# Editing a nanobody against Rickettsia conorii RC1301

The binder covered a surface of helices and adjoining loops on the UPF0235 protein RC1301 from Rickettsia conorii, where aromatic and aliphatic side chains lay among polar ones.

Target sequence: MDKFYNYNSSSHQALLSFKVKPNSKQNLISNFVIINNIPYLKLSIKAIPEQGKANEEIINYLAKEWKLSRSNIEIIKGHTHSLKTILIKNINEDYLNLIINSYIK

Starting nanobody: EVQLVESGGGLVQPGRSLTLSCAASGFTVSDSAIGWYRQAPGKQRELVAAILNSLIDYADSVKGRFTISRDNAKNSIYLQMNSLRPEDTALYYCARLRYTDSGYYAVWGQGTQVTVSS

Modelled complex:
Amino acid sequence: MDKFYNYNSSSHQALLSFKVKPNSKQNLISNFVIINNIPYLKLSIKAIPEQGKANEEIINYLAKEWKLSRSNIEIIKGHTHSLKTILIKNINEDYLNLIINSYIK
Amino acid sequence: EVQLVESGGGLVQPGRSLTLSCAASGFTVSDSAIGWYRQAPGKQRELVAAILNSLIDYADSVKGRFTISRDNAKNSIYLQMNSLRPEDTALYYCARLRYTDSGYYAVWGQGTQVTVSS
């Protein structure tokens, strides 16, 4: 079974991989796609693909959609690339599973 | 004060259906993740179903048989349980699952008993 997230139970932190499409008609999280054996969650973002605008809108959208605090969401890799790694801090694994499993078809 | 009150439990025969209700007060159900959990005698409490905005998740053991739903006008969460089996016998709880800047916590209801037996 592919690993859809990385979770550290001692620090209560998760790493998620995203494939981001900026300049879209709407903000939308859809399904996982597998790229080189890594599952990426597909994310469409309305913001134009200028550095900072798309990244800020990603954090705002995830916080709203998943009822998380903005201060606990951080892009740690891929700031200028479509493939991004996002850190979520202070998260319970049951809550994370609710979120992630809802996107697994 | 945040409160969750479960109702709708009872004794039913295998193969029958039951609907559980969770009435919430002190918060709006659409603003939080709400989960149904169950605990059978001698077992740990396990997640059965959960809802957050449009996101819904089920335990593998109940997929296709149970349906979670939300009624915002009644500020309530429901669990429709179809094709009940003896192994579904448990005390069923609803819980508000909340995430804040300082962390995660849950508020639990008192539970409603479901017993599936011939």

Residues are numbered sequentially along each chain, not by an antibody scheme. At the start, the binder's CDR2 lay over the target's Trp66, Lys67 and the helix bearing Tyr95 and Leu98, while CDR3 reached the loops around target Leu68 and Ile91. Every structure and outcome here was computed, and none was measured at the bench.

## Leu52Ile

Leu52Ile reduced predicted target engagement relative to the starting design. Binder Leu52 had nestled among the target's Trp66, Lys67, Tyr95 and Leu98, whereas this candidate could not be placed reliably. Isoleucine branches closer to the backbone, which may have suited that space poorly.

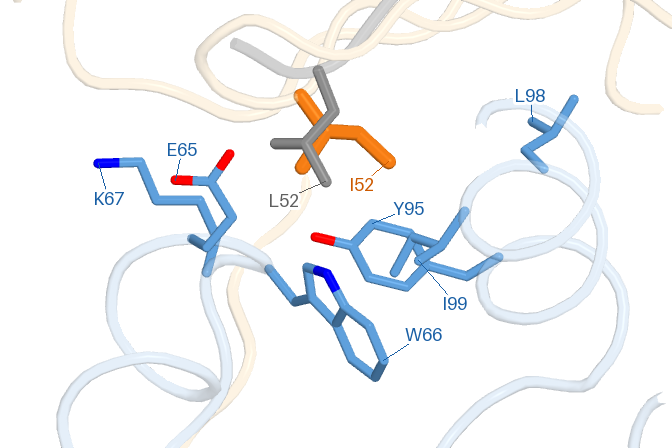
Leu52Ile near target Trp66, Lys67, Tyr95 and Leu98, with the old side chain gray, the new one orange and target residues blue. Each close-up shows one of several predicted models, with close polar atoms joined by dashes; the text follows the consensus of the predictions, so the two can differ.

## Ala50Met and Thr100Phe

With Ala50Met and Thr100Phe on the binder, predicted binding was flat against the running best. Met50 rested on target Leu98 as alanine had. Phe100 hydrogen-bonded through its backbone to target Asn72, while binder Tyr99 lost its bond to that residue, possibly an even trade.

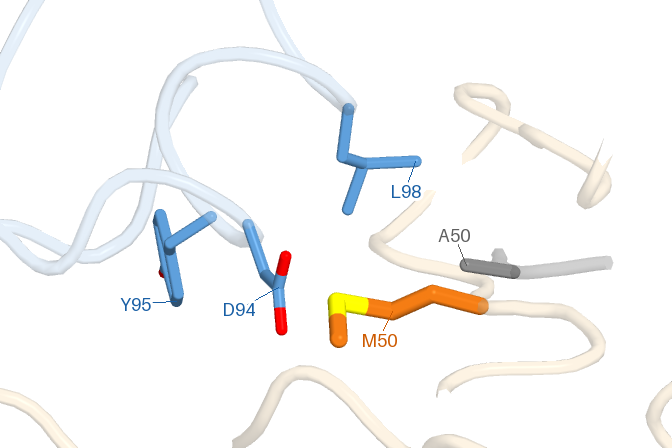
Ala50Met beside target Asp94, Tyr95 and Leu98.

## Ser30Asp, Ile51Phe and Ile56Leu

The binder received Ser30Asp, Ile51Phe and Ile56Leu, and the outcome was a steep decline in predicted binding. The original residues had only grazed the target, Ser30 at Lys67 and both isoleucines around Leu98. No dependable pose emerged, and such faint contacts did not explain the loss.

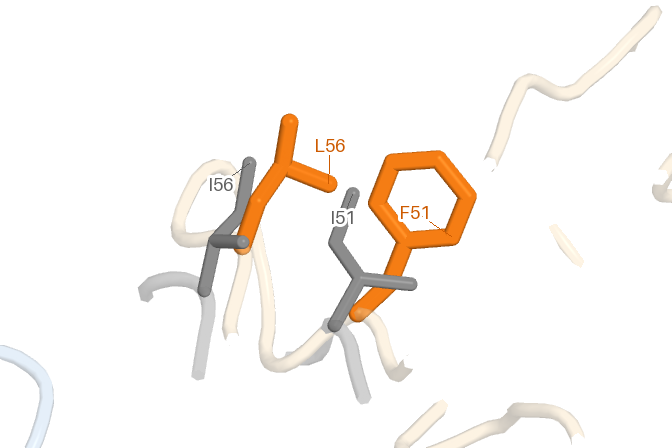
Ile51Phe and Ile56Leu, with no target residue close enough to draw.

## Ala50Trp and Leu55Asn

Ala50Trp and Leu55Asn compromised predicted affinity. Ala50 had sat against target Leu98, and Leu55 against target Ile99, Ser102 and Tyr103, but the new pose was uncertain. Crowding by tryptophan or the loss of leucine's nonpolar surface could have been responsible.

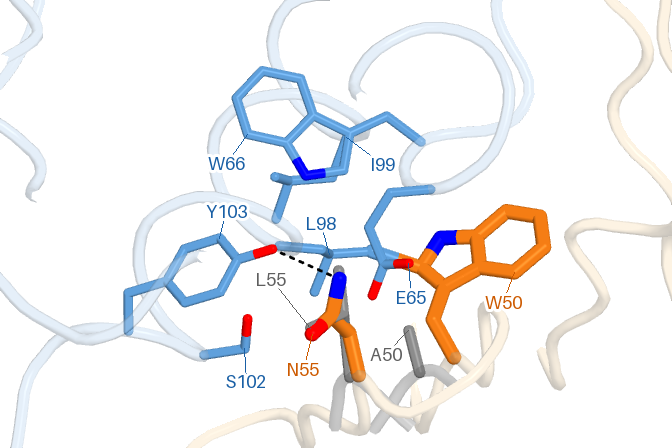
Leu55Asn and Ala50Trp with target Trp66, Leu98, Ile99 and Tyr103.

## Ala50Val, Tyr99Leu and Asp101His

Ala50Val, Tyr99Leu and Asp101His greatly reduced modelled engagement. Ala50 had touched target Leu98, Tyr99 had spanned both target loops with hydrogen bonds, and Asp101 had bonded to target Ser69. With no trustworthy placement afterward, the three effects could not be separated.

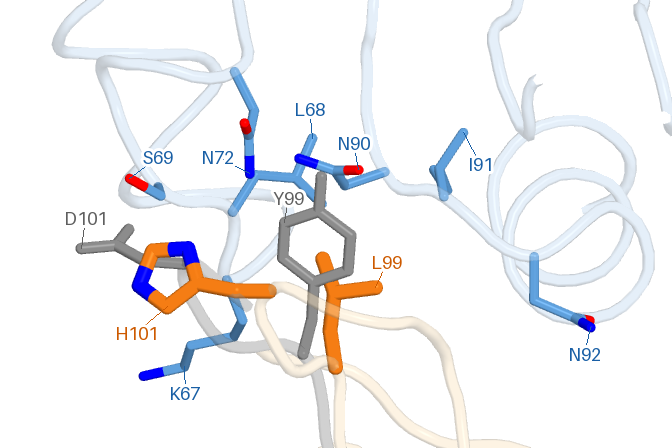
Tyr99Leu and Asp101His near target Leu68, Ser69, Asn72 and Asn90.

## Ile51Trp, Ile56Leu and Tyr99Met

With Ile51Trp, Ile56Leu and Tyr99Met, predicted binding stayed level with the running best. Binder positions 51 and 56 remained peripheral. Met99 lacked tyrosine's hydrogen bonds but still lay against target Leu68, Ile91 and Tyr95, suggesting that those bonds were dispensable. Ile56Leu and a bulky residue at 51 were tolerated here, casting some suspicion on Ser30Asp in the earlier candidate.

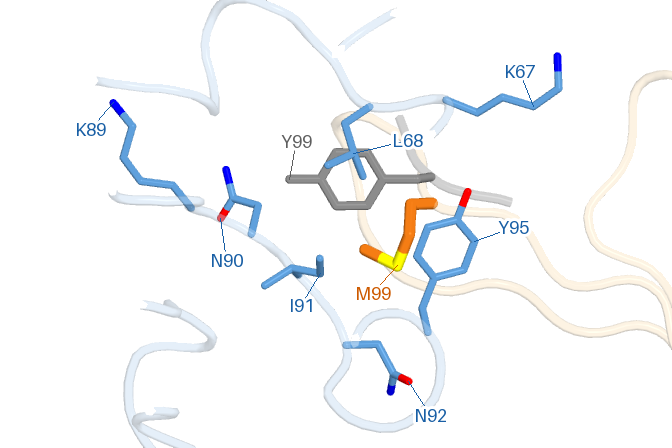
Tyr99Met among target Leu68, Ile91, Asn92 and Tyr95.

## Ser102Asn

Ser102Asn on the binder made no appreciable change to predicted binding. Neither side chain at this CDR3 position held a lasting contact with the target, which probably explained the indifference. The starting design remained the running best.

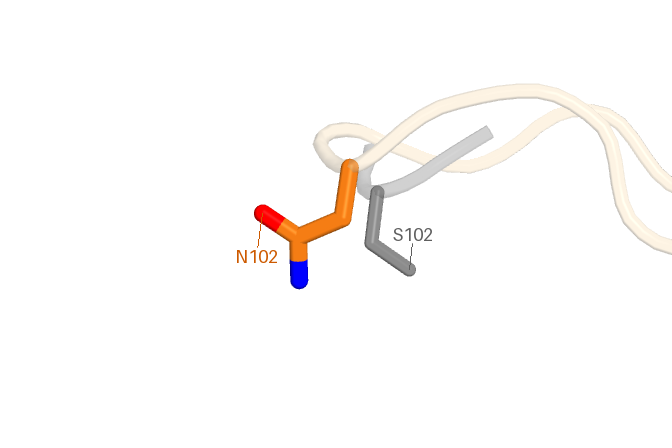
Binder Ser102Asn, with no target residue near enough to show.

## Asp57Leu

Asp57Leu boosted predicted affinity, and this candidate became the running best. Asp57 had touched target Leu98 and hydrogen-bonded to target Asn101. Leucine gave up that bond and settled against the target's Leu98 and Ile99, while binder Leu47 replaced Ala50 and Leu52 on Leu98. A nonpolar side chain plausibly suited this helix face better than a carboxylate, which is costly to strip of water.

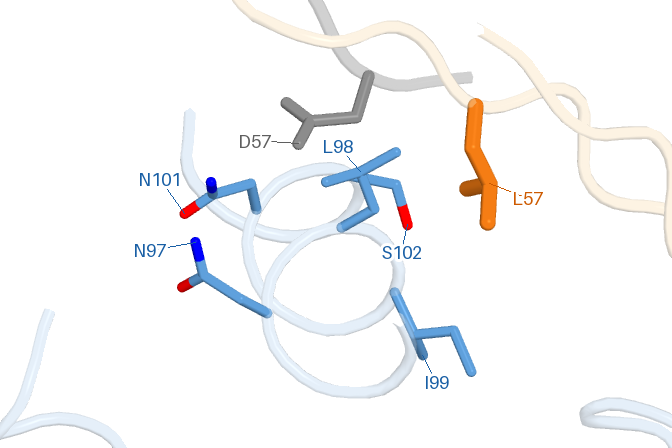
Asp57Leu against target Asn97, Leu98, Ile99 and Asn101.

## Asn53Asp

Asn53Asp lowered computed engagement relative to the running best. Asn53 had contacted target Lys64 and hydrogen-bonded to target Glu65. Aspartate formed a salt bridge with target Lys67 instead, and binder Asp31 and Ala33 lost hold of that lysine. The new charge pair apparently did not repay the rearrangement.

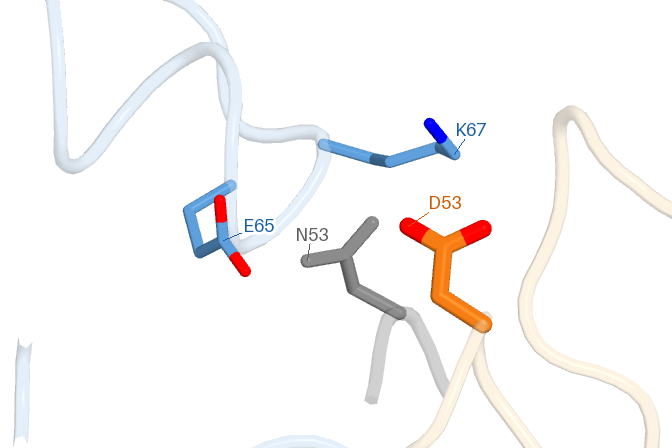
Asn53Asp near target Glu65 and Lys67, with the old binder laid onto the new pose.

## Leu52Asn, Tyr99Arg and Thr100His

With Leu52Asn, Tyr99Arg and Thr100His, predicted binding fell sharply. Leu52 and Tyr99 had both leaned on target Tyr95 and its nonpolar neighbors, and the Thr100 backbone had bonded to target Asn72. The candidate found no convincing pose, perhaps because polar or charged groups now faced those greasy surfaces.

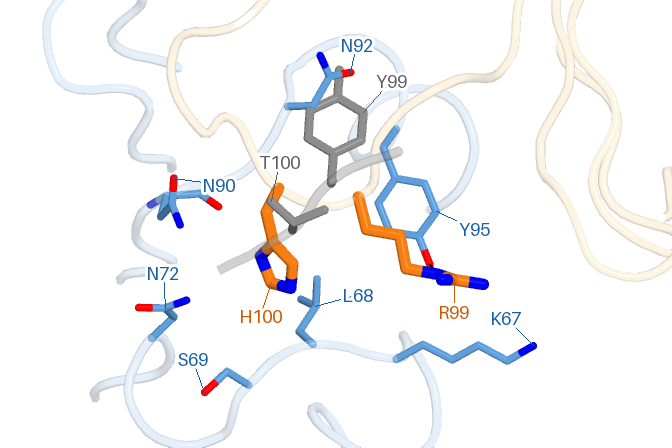
Tyr99Arg and Thr100His near target Leu68, Asn72 and Tyr95, with the old binder overlaid on the new pose.

## Asn53Glu, Leu55Phe and Tyr99His

The edits Asn53Glu, Leu55Phe and Tyr99His brought a large improvement in predicted binding, and all were carried forward. Glu53 traded the bond to target Glu65 for a salt bridge with Lys67. Phe55 covered target Leu98, Ile99, Ser102 and Tyr103, where leucine had reached only Tyr103.

His99 stayed against target Leu68, Ile91 and Tyr95 and hydrogen-bonded to the backbone of target Asn92. Its compact ring may have matched this partly polar site well, although this candidate alone could not assign credit.

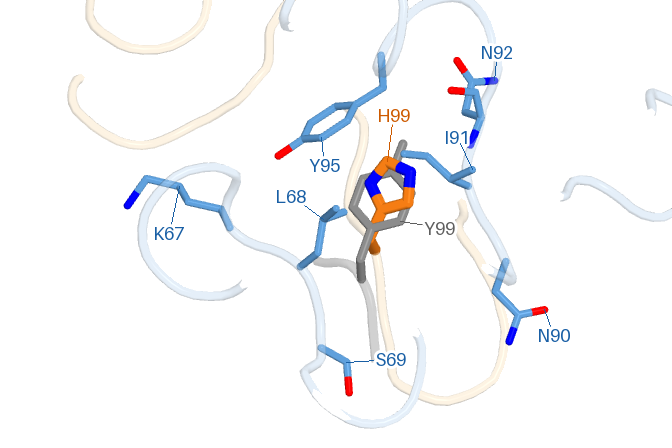
Tyr99His among target Leu68, Ile91, Asn92 and Tyr95.

## Ser54Arg and Tyr104Phe

Ser54Arg and Tyr104Phe slightly raised predicted affinity, and both joined the running best. Binder position 54 made no persistent contact before or after. Phe104 lost tyrosine's hydrogen bond to target His12 but stayed against His12, Asn90, Ile91 and Asn92. The ring seemed sufficient, though the contacts left the small gain unexplained.

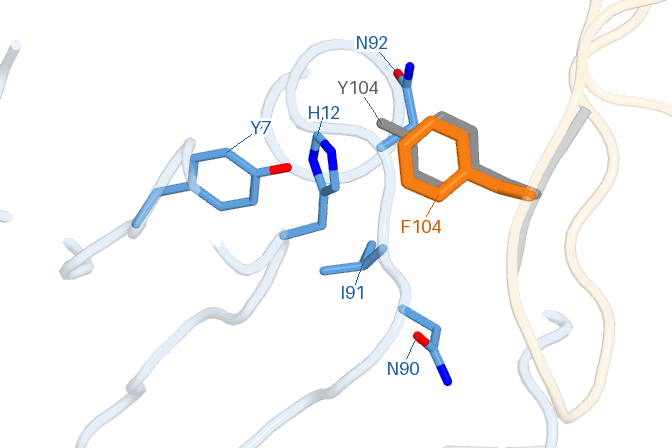
Tyr104Phe beside target His12, Asn90, Ile91 and Asn92.

## Phe55Leu

Phe55Leu left modelled engagement comparable to the running best, which kept Phe55. Leucine held target Ile99 and Tyr103 but released Leu98 and Ser102, while binder Leu52 picked up target Trp66 and Leu98. Phenylalanine therefore appeared unnecessary for sustaining the earlier large gain.

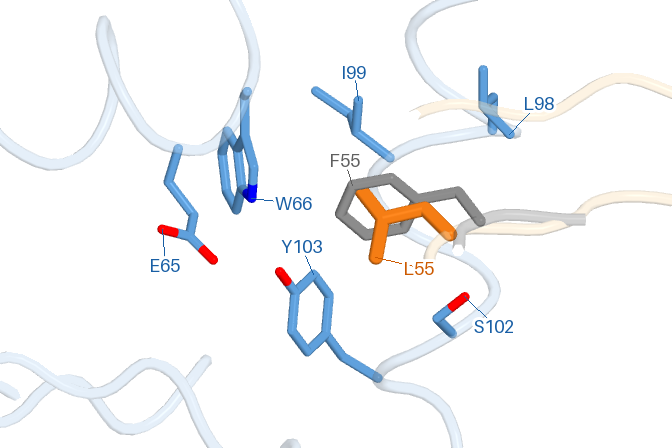
Phe55Leu near target Leu98, Ile99, Ser102 and Tyr103.

## Glu53Ser and Phe55Leu

With Glu53Ser and Phe55Leu, predicted binding was flat, and neither edit was kept. Ser53 lost the salt bridge to target Lys67 and found no stable partner, while Leu55 touched target Ser102 and Tyr103. The bridge thus looked dispensable too, leaving His99 as the likeliest source of the large gain, though it was never tested alone.

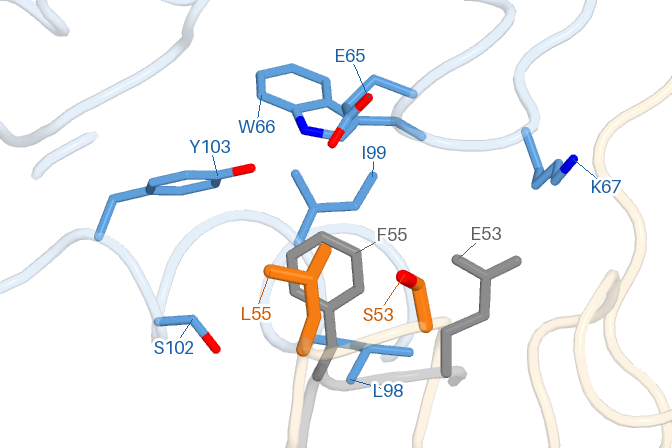
Phe55Leu and Glu53Ser with target Lys67, Ser102 and Tyr103.

## Leu57Asp, His99Tyr and Phe104Tyr

Leu57Asp, His99Tyr and Phe104Tyr restored three starting residues, and predicted binding declined steeply. Each made a hydrogen bond, to target Asn101, Ser69 and Asn92 respectively. However, His99's bond to the target backbone disappeared, as did bonds from binder Thr100 and Asp101 to target Asn72 and from Asp101 to Ser69. The returning charge beside target Leu98 and a disturbed CDR3 may both have contributed.

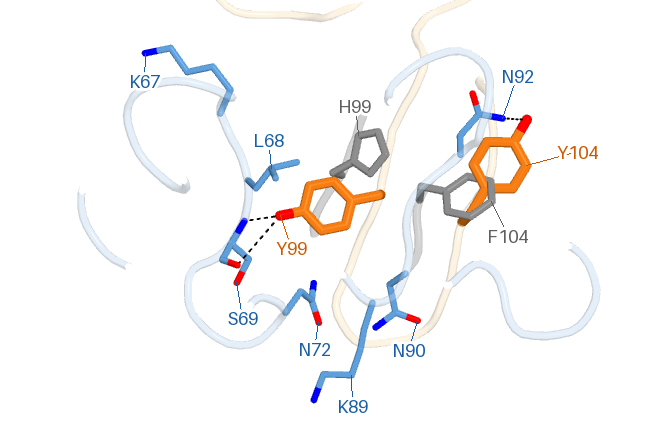
His99Tyr and Phe104Tyr near target Leu68, Ser69, Asn72 and Asn92.

## Leu57Met and His99Trp

Leu57Met and His99Trp severely compromised predicted affinity. Met57 retained target Asn97 and Leu98 but lost Asn101. Trp99 shifted toward target Lys67 and Ser69, giving up Ile91 and the Asn92 bond. Binder Thr100 and Asp101 lost the same bonds as in the preceding candidate, suggesting that a larger ring at 99 unseated its neighbors.

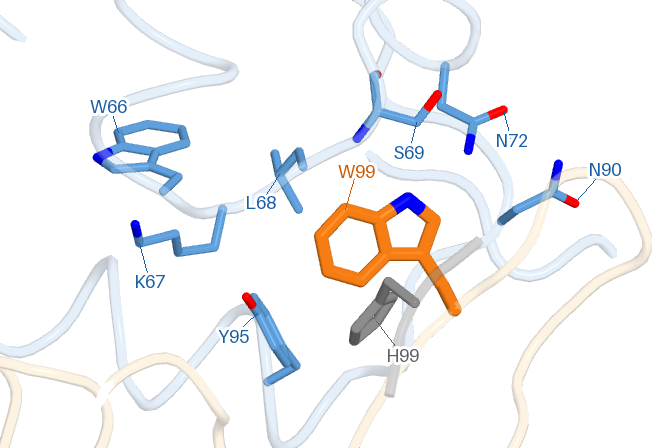
His99Trp among target Lys67, Leu68, Ser69 and Tyr95.

## Asp101Gln

Asp101Gln gave computed engagement similar to the running best and was not retained. Like aspartate, glutamine hydrogen-bonded to target Ser69, Ser71, Asn72 and Asn90, now using its backbone for all but Ser71. The negative charge seemed unnecessary.

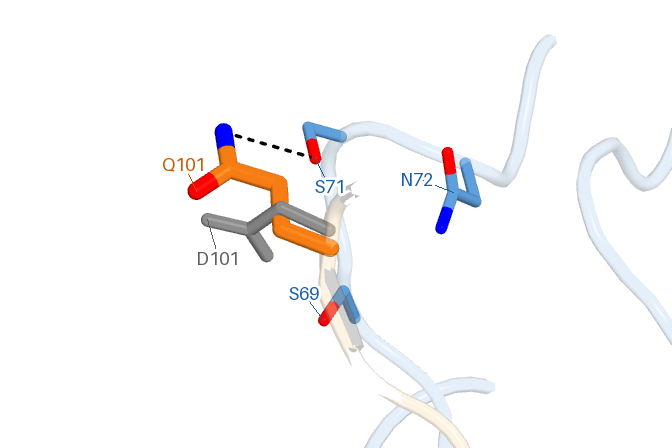
Asp101Gln beside target Ser69, Ser71 and Asn72.

## The final design

The overall best carried Asn53Glu, Ser54Arg, Leu55Phe, Asp57Leu, Tyr99His and Tyr104Phe. Its predicted binding was far better than that of the start, and its interface was modelled with confidence.

Final sequence: EVQLVESGGGLVQPGRSLTLSCAASGFTVSDSAIGWYRQAPGKQRELVAAILERFILYADSVKGRFTISRDNAKNSIYLQMNSLRPEDTALYYCARLRHTDSGFYAVWGQGTQVTVSS

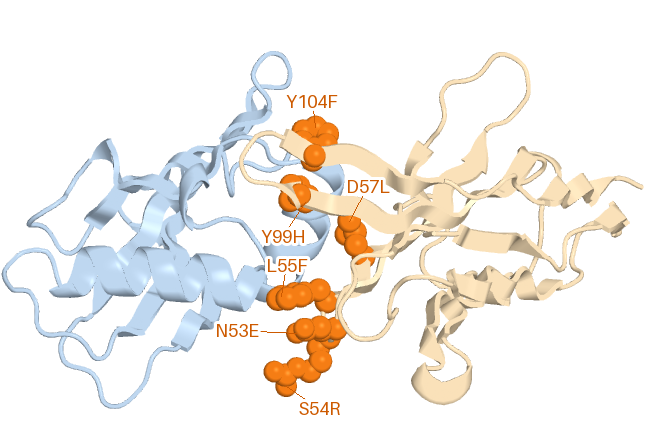
The final complex, with the target pale blue, the binder pale orange and side chains that differ from the start as orange spheres.

## What this target wants from a binder

The predictions favored nonpolar CDR2 side chains over the target's Tyr95, Leu98, Ile99 and Tyr103. That meant leucine at binder positions 52 and 57, and either phenylalanine or leucine at 55. Leucine in place of aspartate at 57 was the only gain isolated by a single edit.

In CDR3, they favored histidine at 99, set against target Leu68, Ile91 and Tyr95 and bonded to the Asn92 backbone. The best designs also kept binder positions 100 and 101 hydrogen-bonded around target Ser69 and Asn72, with a ring at 104 beside target His12. Neither 53 nor 101 needed a charge.

The predictions argued against isoleucine at binder position 52 and aspartate at 53 or 57. Less certainly, because the edits came in groups, they disfavored asparagine at 52 or 55, tryptophan at 50, and leucine, arginine or rings larger than histidine at 99. A new salt bridge or hydrogen bond was not enough to ensure better predicted binding.